Nanobody variants against a bacterial DUF503 domain-containing protein

Target sequence: MVVGVLKLRFRLFGVASLKEKRKVVKGIIGRIQTHFQAAAAETDLNDLHQSAEVGVTIVGNDARLINSRLDKIVDAVEAWGLAVITESEMEIIHL

Starting nanobody: EVQLVESGGGVVQPGGSLRLSCAASGFTFRRATMYWYRQAAGIERELIASIAASGRTFYVDSVKGRFTISRDNSENTMYLQMNSLRAEDTGLYYCAAFVRPRGFSDSKKEKPYWGQGTLVTVSS

Structure prediction before any mutation:
Amino acid sequence: MVVGVLKLRFRLFGVASLKEKRKVVKGIIGRIQTHFQAAAAETDLNDLHQSAEVGVTIVGNDARLINSRLDKIVDAVEAWGLAVITESEMEIIHL
Amino acid sequence: EVQLVESGGGVVQPGGSLRLSCAASGFTFRRATMYWYRQAAGIERELIASIAASGRTFYVDSVKGRFTISRDNSENTMYLQMNSLRAEDTGLYYCAAFVRPRGFSDSKKEKPYWGQGTLVTVSS
């Protein structure tokens, strides 16, 4: 069993409240879930309105395929332009 | 090796203009998101502008309408045109790049790569 983990950090622009931030972040999470059938959630920075951390996981049996899908998720998130990615971290875990 | 070299800093009067440059090497520039950060004395570095590979731009409110980020992929160079400069714009300006290595890896941790900075002083 192979698990892919991706952690993305964002800077949000034009966001004046936590309510506005949560709308943007839920939009990112929903698109990741829909386009990639991946698990996604906000995993840190919940009380900051100009920053966010989103975690993403996928499971499979092919580490190269999982790596490729995580890379495509990062590319898609960047292309959507809803927020600016400032850091990413990826790990492939073999169980 | 990733290298980012800023230039174009200097001393200007309030209301003046400067154009900063960031020459990049050691990575596929056209695929990278590029950033300008600013650090005033005694304050942490702050992100002030970014430009994606697509050309999409973002600015903090304090510089929006005055600063313009741009890129020239044929020259591997990012620019920051700074107009209507104010005293609070004084600081060290850093170029940064978000570089994602391609290919298979069991672990990747991608932080921005940084230049050494170029000093901008806005004074009477």

The site spanned a target strand from Val84 to His94, a helical face from Ala63 to Glu78, and a patch around Phe13 and Gly81. The binder's CDR3 loop paired with the strand through backbone hydrogen bonds and reached onto the helix, while CDR1, CDR2 and framework residues covered the area around Val84 and Phe13. Numbering is sequential along each chain and follows no antibody scheme.

All structures and binding effects were model predictions, and experiments might show otherwise. Each variant was made from the template, meaning the best design up to that point.

1. Following D106Y in CDR3, predicted binding to the target was enhanced. Asp106 had offered only a backbone hydrogen bond to target Ile92. Tyrosine kept that bond, lay against Ala63, Ile92 and His94, and hydrogen-bonded to His94, while binder Lys111 gained contact with target Glu87. The ring probably covered surface between helix and strand that the short, charged aspartate had left open. This variant became the template.

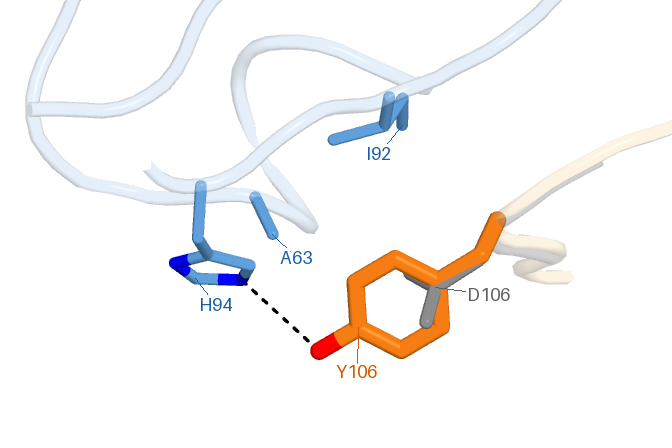
D106Y, with the old side chain in gray, the new one in orange, and target Ala63, Ile92 and His94 in blue. Dashes in these pictures mark polar contacts in a single prediction; the text follows the consensus of the predictions, so the two can differ.

2. Relative to the template, K109R in CDR3 did not alter the modelled association with the target. Lysine and arginine both rested against target Glu89, so one long, positive side chain apparently served as well as the other. Lys109 was retained.

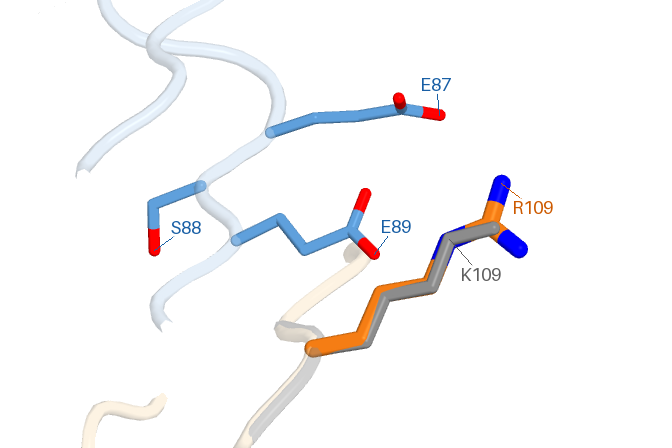
K109R with target Glu87, Ser88 and Glu89.

3. The F58Q variant, mutated in CDR2, kept about the same predicted affinity. Phe58 had touched target Phe13 and Val84, whereas glutamine touched only Phe13. An aromatic ring therefore seemed dispensable here, though the template kept it.

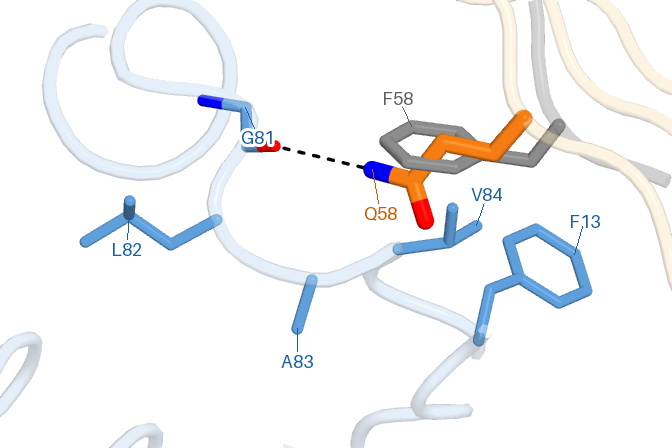
F58Q with target Phe13 and the stretch from Gly81 to Val84.

4. Our calculations indicated that Y106W was neutral toward complex formation. Tryptophan preserved the contacts with target Ala63 and Ile92, including the backbone bond, but no longer engaged His94. This suggested that covering Ala63 and Ile92 with a ring mattered more than tyrosine's bond to His94. Tyr106 stayed.

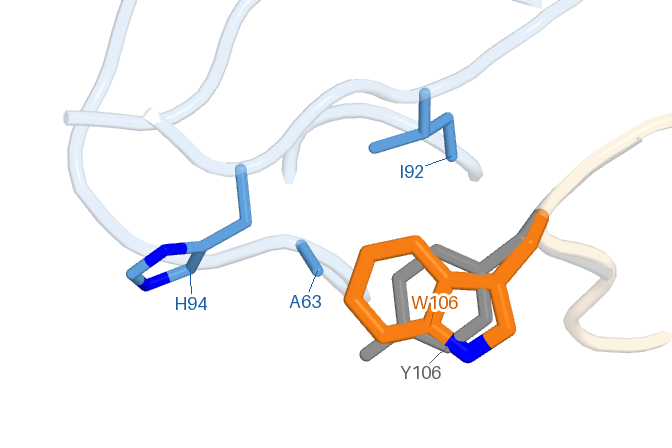
Y106W with target Ala63, Ile92 and His94.

5. S107L in CDR3 made predicted binding no different. Serine had only grazed target Met90 and Glu91; leucine settled against Glu91, and binder Phe98 picked up target Thr86. A nonpolar group beside a charged glutamate presumably offered little, and the mutation was not carried forward.

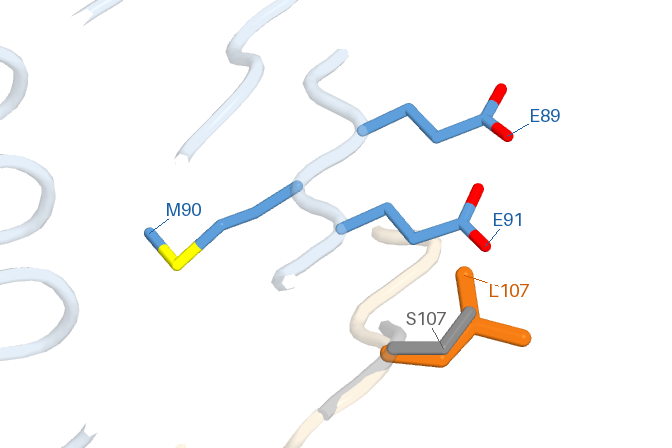
S107L with target Glu89, Met90 and Glu91.

6. After F104P in CDR3, the modelled interface was far less stable. Phe104 had lain across Ala63, Arg64 and Asn67 of the target helix, but proline reached only Arg64. Binder Tyr106 also lost its packing against Ile92 and its bond to His94, although binder Phe98 gained contact with Ser88. Losing the broad ring was the likely cause, perhaps compounded by proline's constraint on the backbone. The template was unchanged.

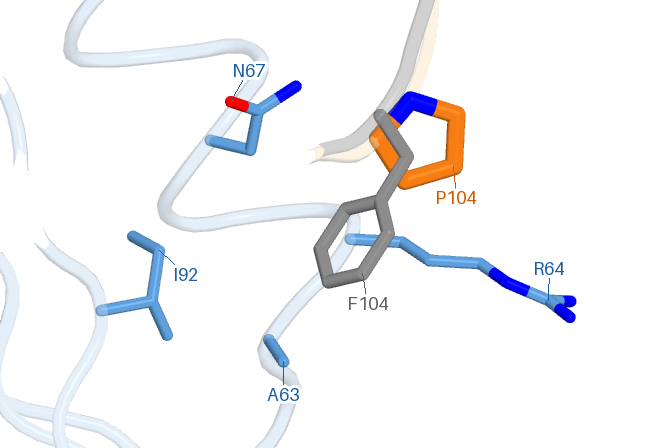
F104P with target Ala63, Arg64, Asn67 and Ile92.

7. Following F104S, predicted binding was greatly reduced. The binder could not be placed reliably on the target, so there were no new contacts to interpret. A small, polar serine presumably could not replace the ring on the helix, and Phe104 remained.

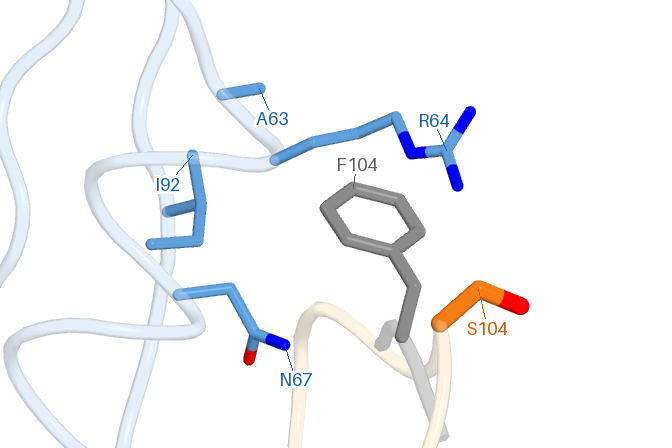
F104S with target Ala63, Arg64, Asn67 and Ile92.

8. Relative to the template, K108Y in CDR3 weakened the computed association. Tyrosine kept the backbone bond and packing with target Met90 and added Ser88 and Glu89, but gave up lysine's salt bridge to Asp71. Elsewhere, binder Ser107 met target Glu91, and binder Tyr106 lost its bond to His94. The extra packing apparently did not repay the lost charge pair, and Lys108 was kept.

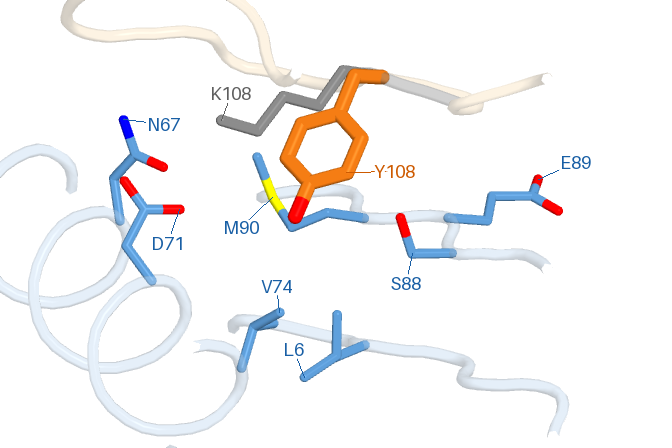
K108Y with nearby target residues, including Asp71, Ser88, Glu89 and Met90.

9. The F104D variant lost predicted affinity. Aspartate merely brushed target Asn67, where the ring had spanned the helical patch. Binder Tyr106 lost hold of target His94, while binder Lys108 gained a hydrogen bond to Asn67. This again pointed to a need for a large nonpolar side chain, though the contacts did not clearly explain why aspartate cost less than proline or serine. The variant was dropped.

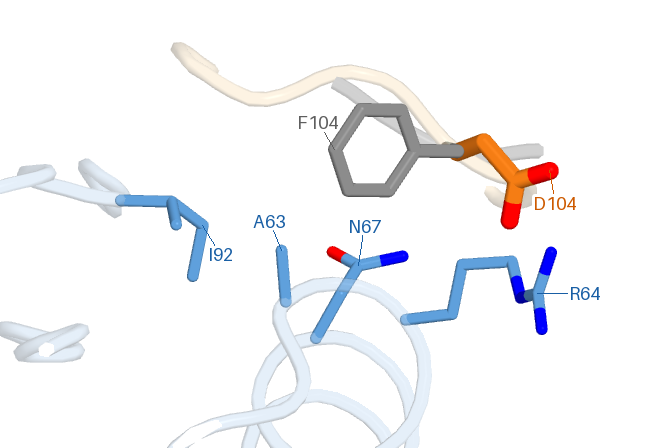
F104D with target Ala63, Arg64, Asn67 and Ile92.

10. Our calculations indicated that K108R neither favored nor disfavored complex formation. Arginine reproduced lysine's salt bridge to target Asp71 and its contacts with Met90, and binder Arg100 gained a salt bridge to target Glu78. Taken with K108Y, this suggested that positive charge was the useful feature at position 108. The template kept lysine.

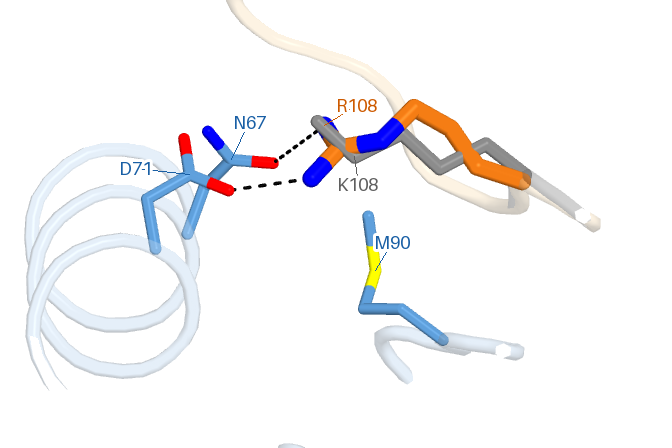
K108R with target Asn67, Asp71 and Met90.

11. F98L in CDR3 made predicted binding stronger. In the template, Phe98 touched target Ile85 and Glu87; leucine held both and also met Thr86, while binder Lys109 formed a salt bridge with target Glu89. The smaller, branched side chain may have fitted the strand more closely, although phenylalanine had also reached Thr86 in some earlier models. The new template carried D106Y and F98L.

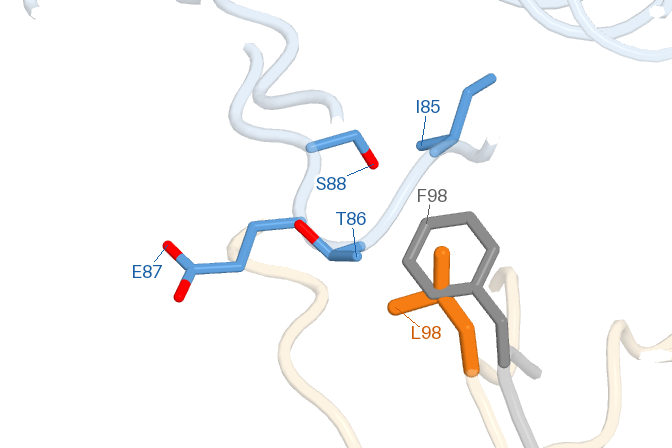
F98L with target Ile85, Thr86, Glu87 and Ser88.

12. After R56M in CDR2, the modelled interface was plausibly as stable as before. Both side chains leaned on Gly81 in a target loop, so that contact did not appear to require a charge. Arg56 was retained.

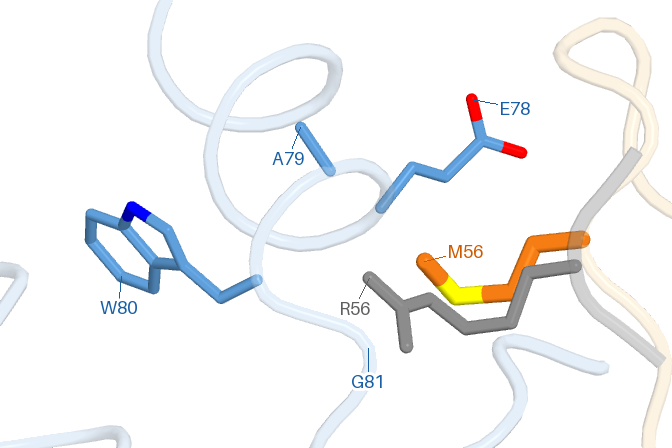
R56M with target Glu78, Ala79, Trp80 and Gly81.

13. Following P112V in CDR3, computed binding was reduced. Proline had only skimmed target Thr86 and Glu87, and valine skimmed Thr86 alone. The clearer losses lay elsewhere: binder Leu98 left Thr86, binder Lys111 left Glu87, and the salt bridge from binder Lys109 to Glu89 disappeared. Proline's rigidity may have held the loop in a shape that positioned these residues. Pro112 stayed.

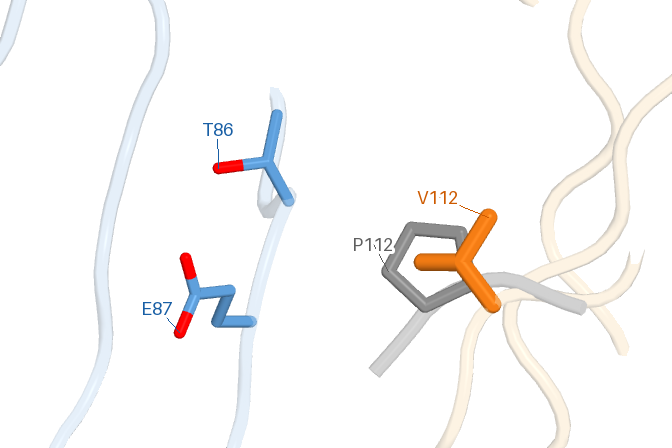
P112V with target Thr86 and Glu87.

14. Relative to the template, A52L in CDR2 strengthened the predicted association. Alanine had made no consistent contact, whereas leucine lightly touched target Glu78, Gly81 and Val84. Binder Ser50 now rested on Val84, and binder Arg56 hydrogen-bonded to the Gly81 backbone. Salt bridges from binder Arg100 to target Asp71 and from binder Lys109 to target Glu89 were lost, so better seating of CDR2 probably outweighed them. A52L joined the template.

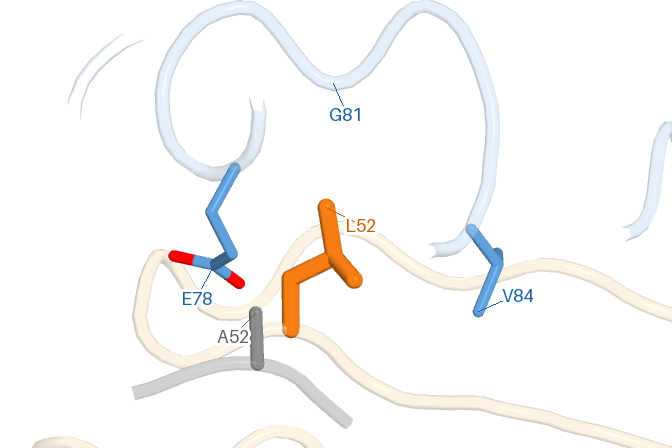
A52L with target Glu78, Gly81 and Val84.

15. The F58A variant was predicted to lose affinity. Alanine still touched target Phe13 but not Val84, and binder Arg56 lost its bond to Gly81. Glutamine had given up Val84 without penalty, albeit in an earlier template, so the cost more likely came from reduced bulk and weaker support for the rest of CDR2. Phe58 was kept.

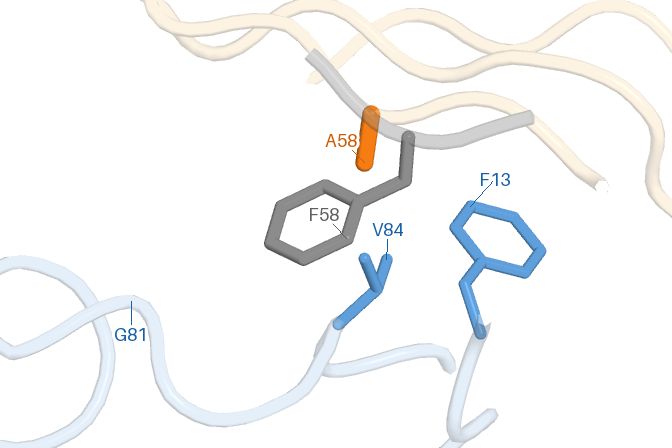
F58A with target Phe13, Gly81 and Val84.

16. Our calculations indicated that K111R in CDR3 was neutral toward complex formation. In this template, lysine made only glancing contact with target Thr86 and Glu87; arginine lay against Glu87 and formed salt bridges with Glu87 and Glu89. Such bridges may have done little more than replace interactions with water. The mutation was not adopted.

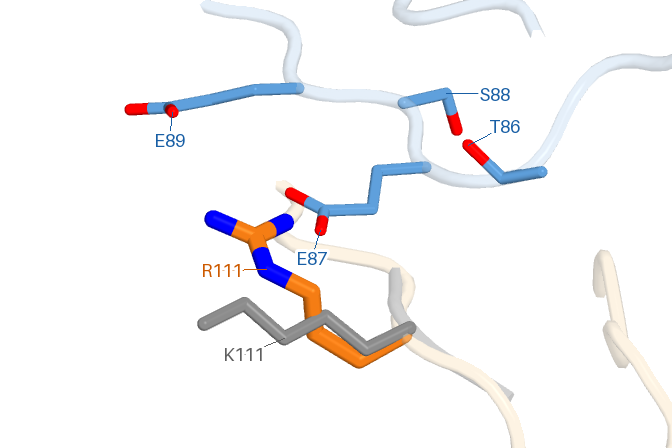
K111R with target Thr86, Glu87, Ser88 and Glu89.

17. S50Y in CDR2 made predicted binding much weaker. Tyrosine touched target Val84 as serine had, but the surrounding contacts shifted. Binder Phe58 traded target Phe13 for Gly81, binder Arg56 moved its hydrogen bond from the Gly81 backbone to that of Ala79, binder Leu47 left Arg11, and binder Leu52 pressed on Glu78. The ring was probably too large for the space and displaced its neighbors. Ser50 remained.

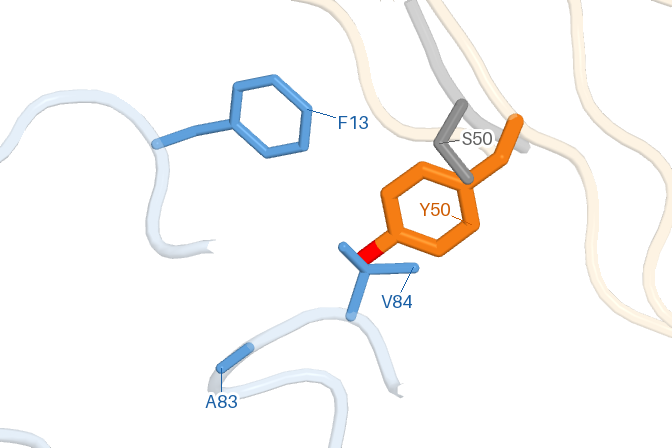
S50Y with target Phe13, Ala83 and Val84.

The best design of the series combined A52L, F98L and D106Y. It ranked far above the starting nanobody in predicted binding, and its interface was modelled with confidence.

Final nanobody: EVQLVESGGGVVQPGGSLRLSCAASGFTFRRATMYWYRQAAGIERELIASILASGRTFYVDSVKGRFTISRDNSENTMYLQMNSLRAEDTGLYYCAALVRPRGFSYSKKEKPYWGQGTLVTVSS

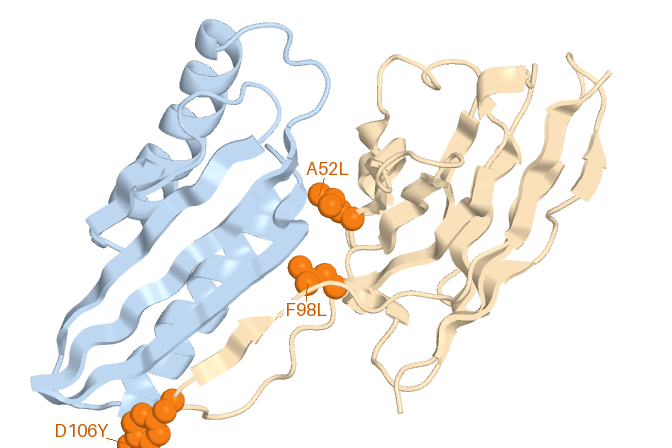
The whole final complex, with the target in pale blue, the binder in pale orange, and the side chains changed by A52L, F98L and D106Y as orange spheres.

Overall, the predictions favored a binder whose CDR3 paired its backbone, at positions 106, 108 and 110, with target Ile92, Met90 and Ser88. Around that pairing they favored phenylalanine at 104 on the target helix, tyrosine or tryptophan at 106 against Ala63 and Ile92, and lysine or arginine at 108 facing Asp71. Leucine suited binder position 98 beside the strand, and proline suited 112, probably by shaping the loop. In CDR2 they favored a small residue at 50, leucine at 52, and a side chain as substantial as glutamine or phenylalanine at 58, next to target Phe13.

The substitutions tried at binder positions 56, 107, 109 and 111 made little predicted difference, even when they added contacts. The predictions argued against removing the ring at 104, the positive charge at 108 or the proline at 112, trimming 58 to alanine, and placing a bulky ring at 50.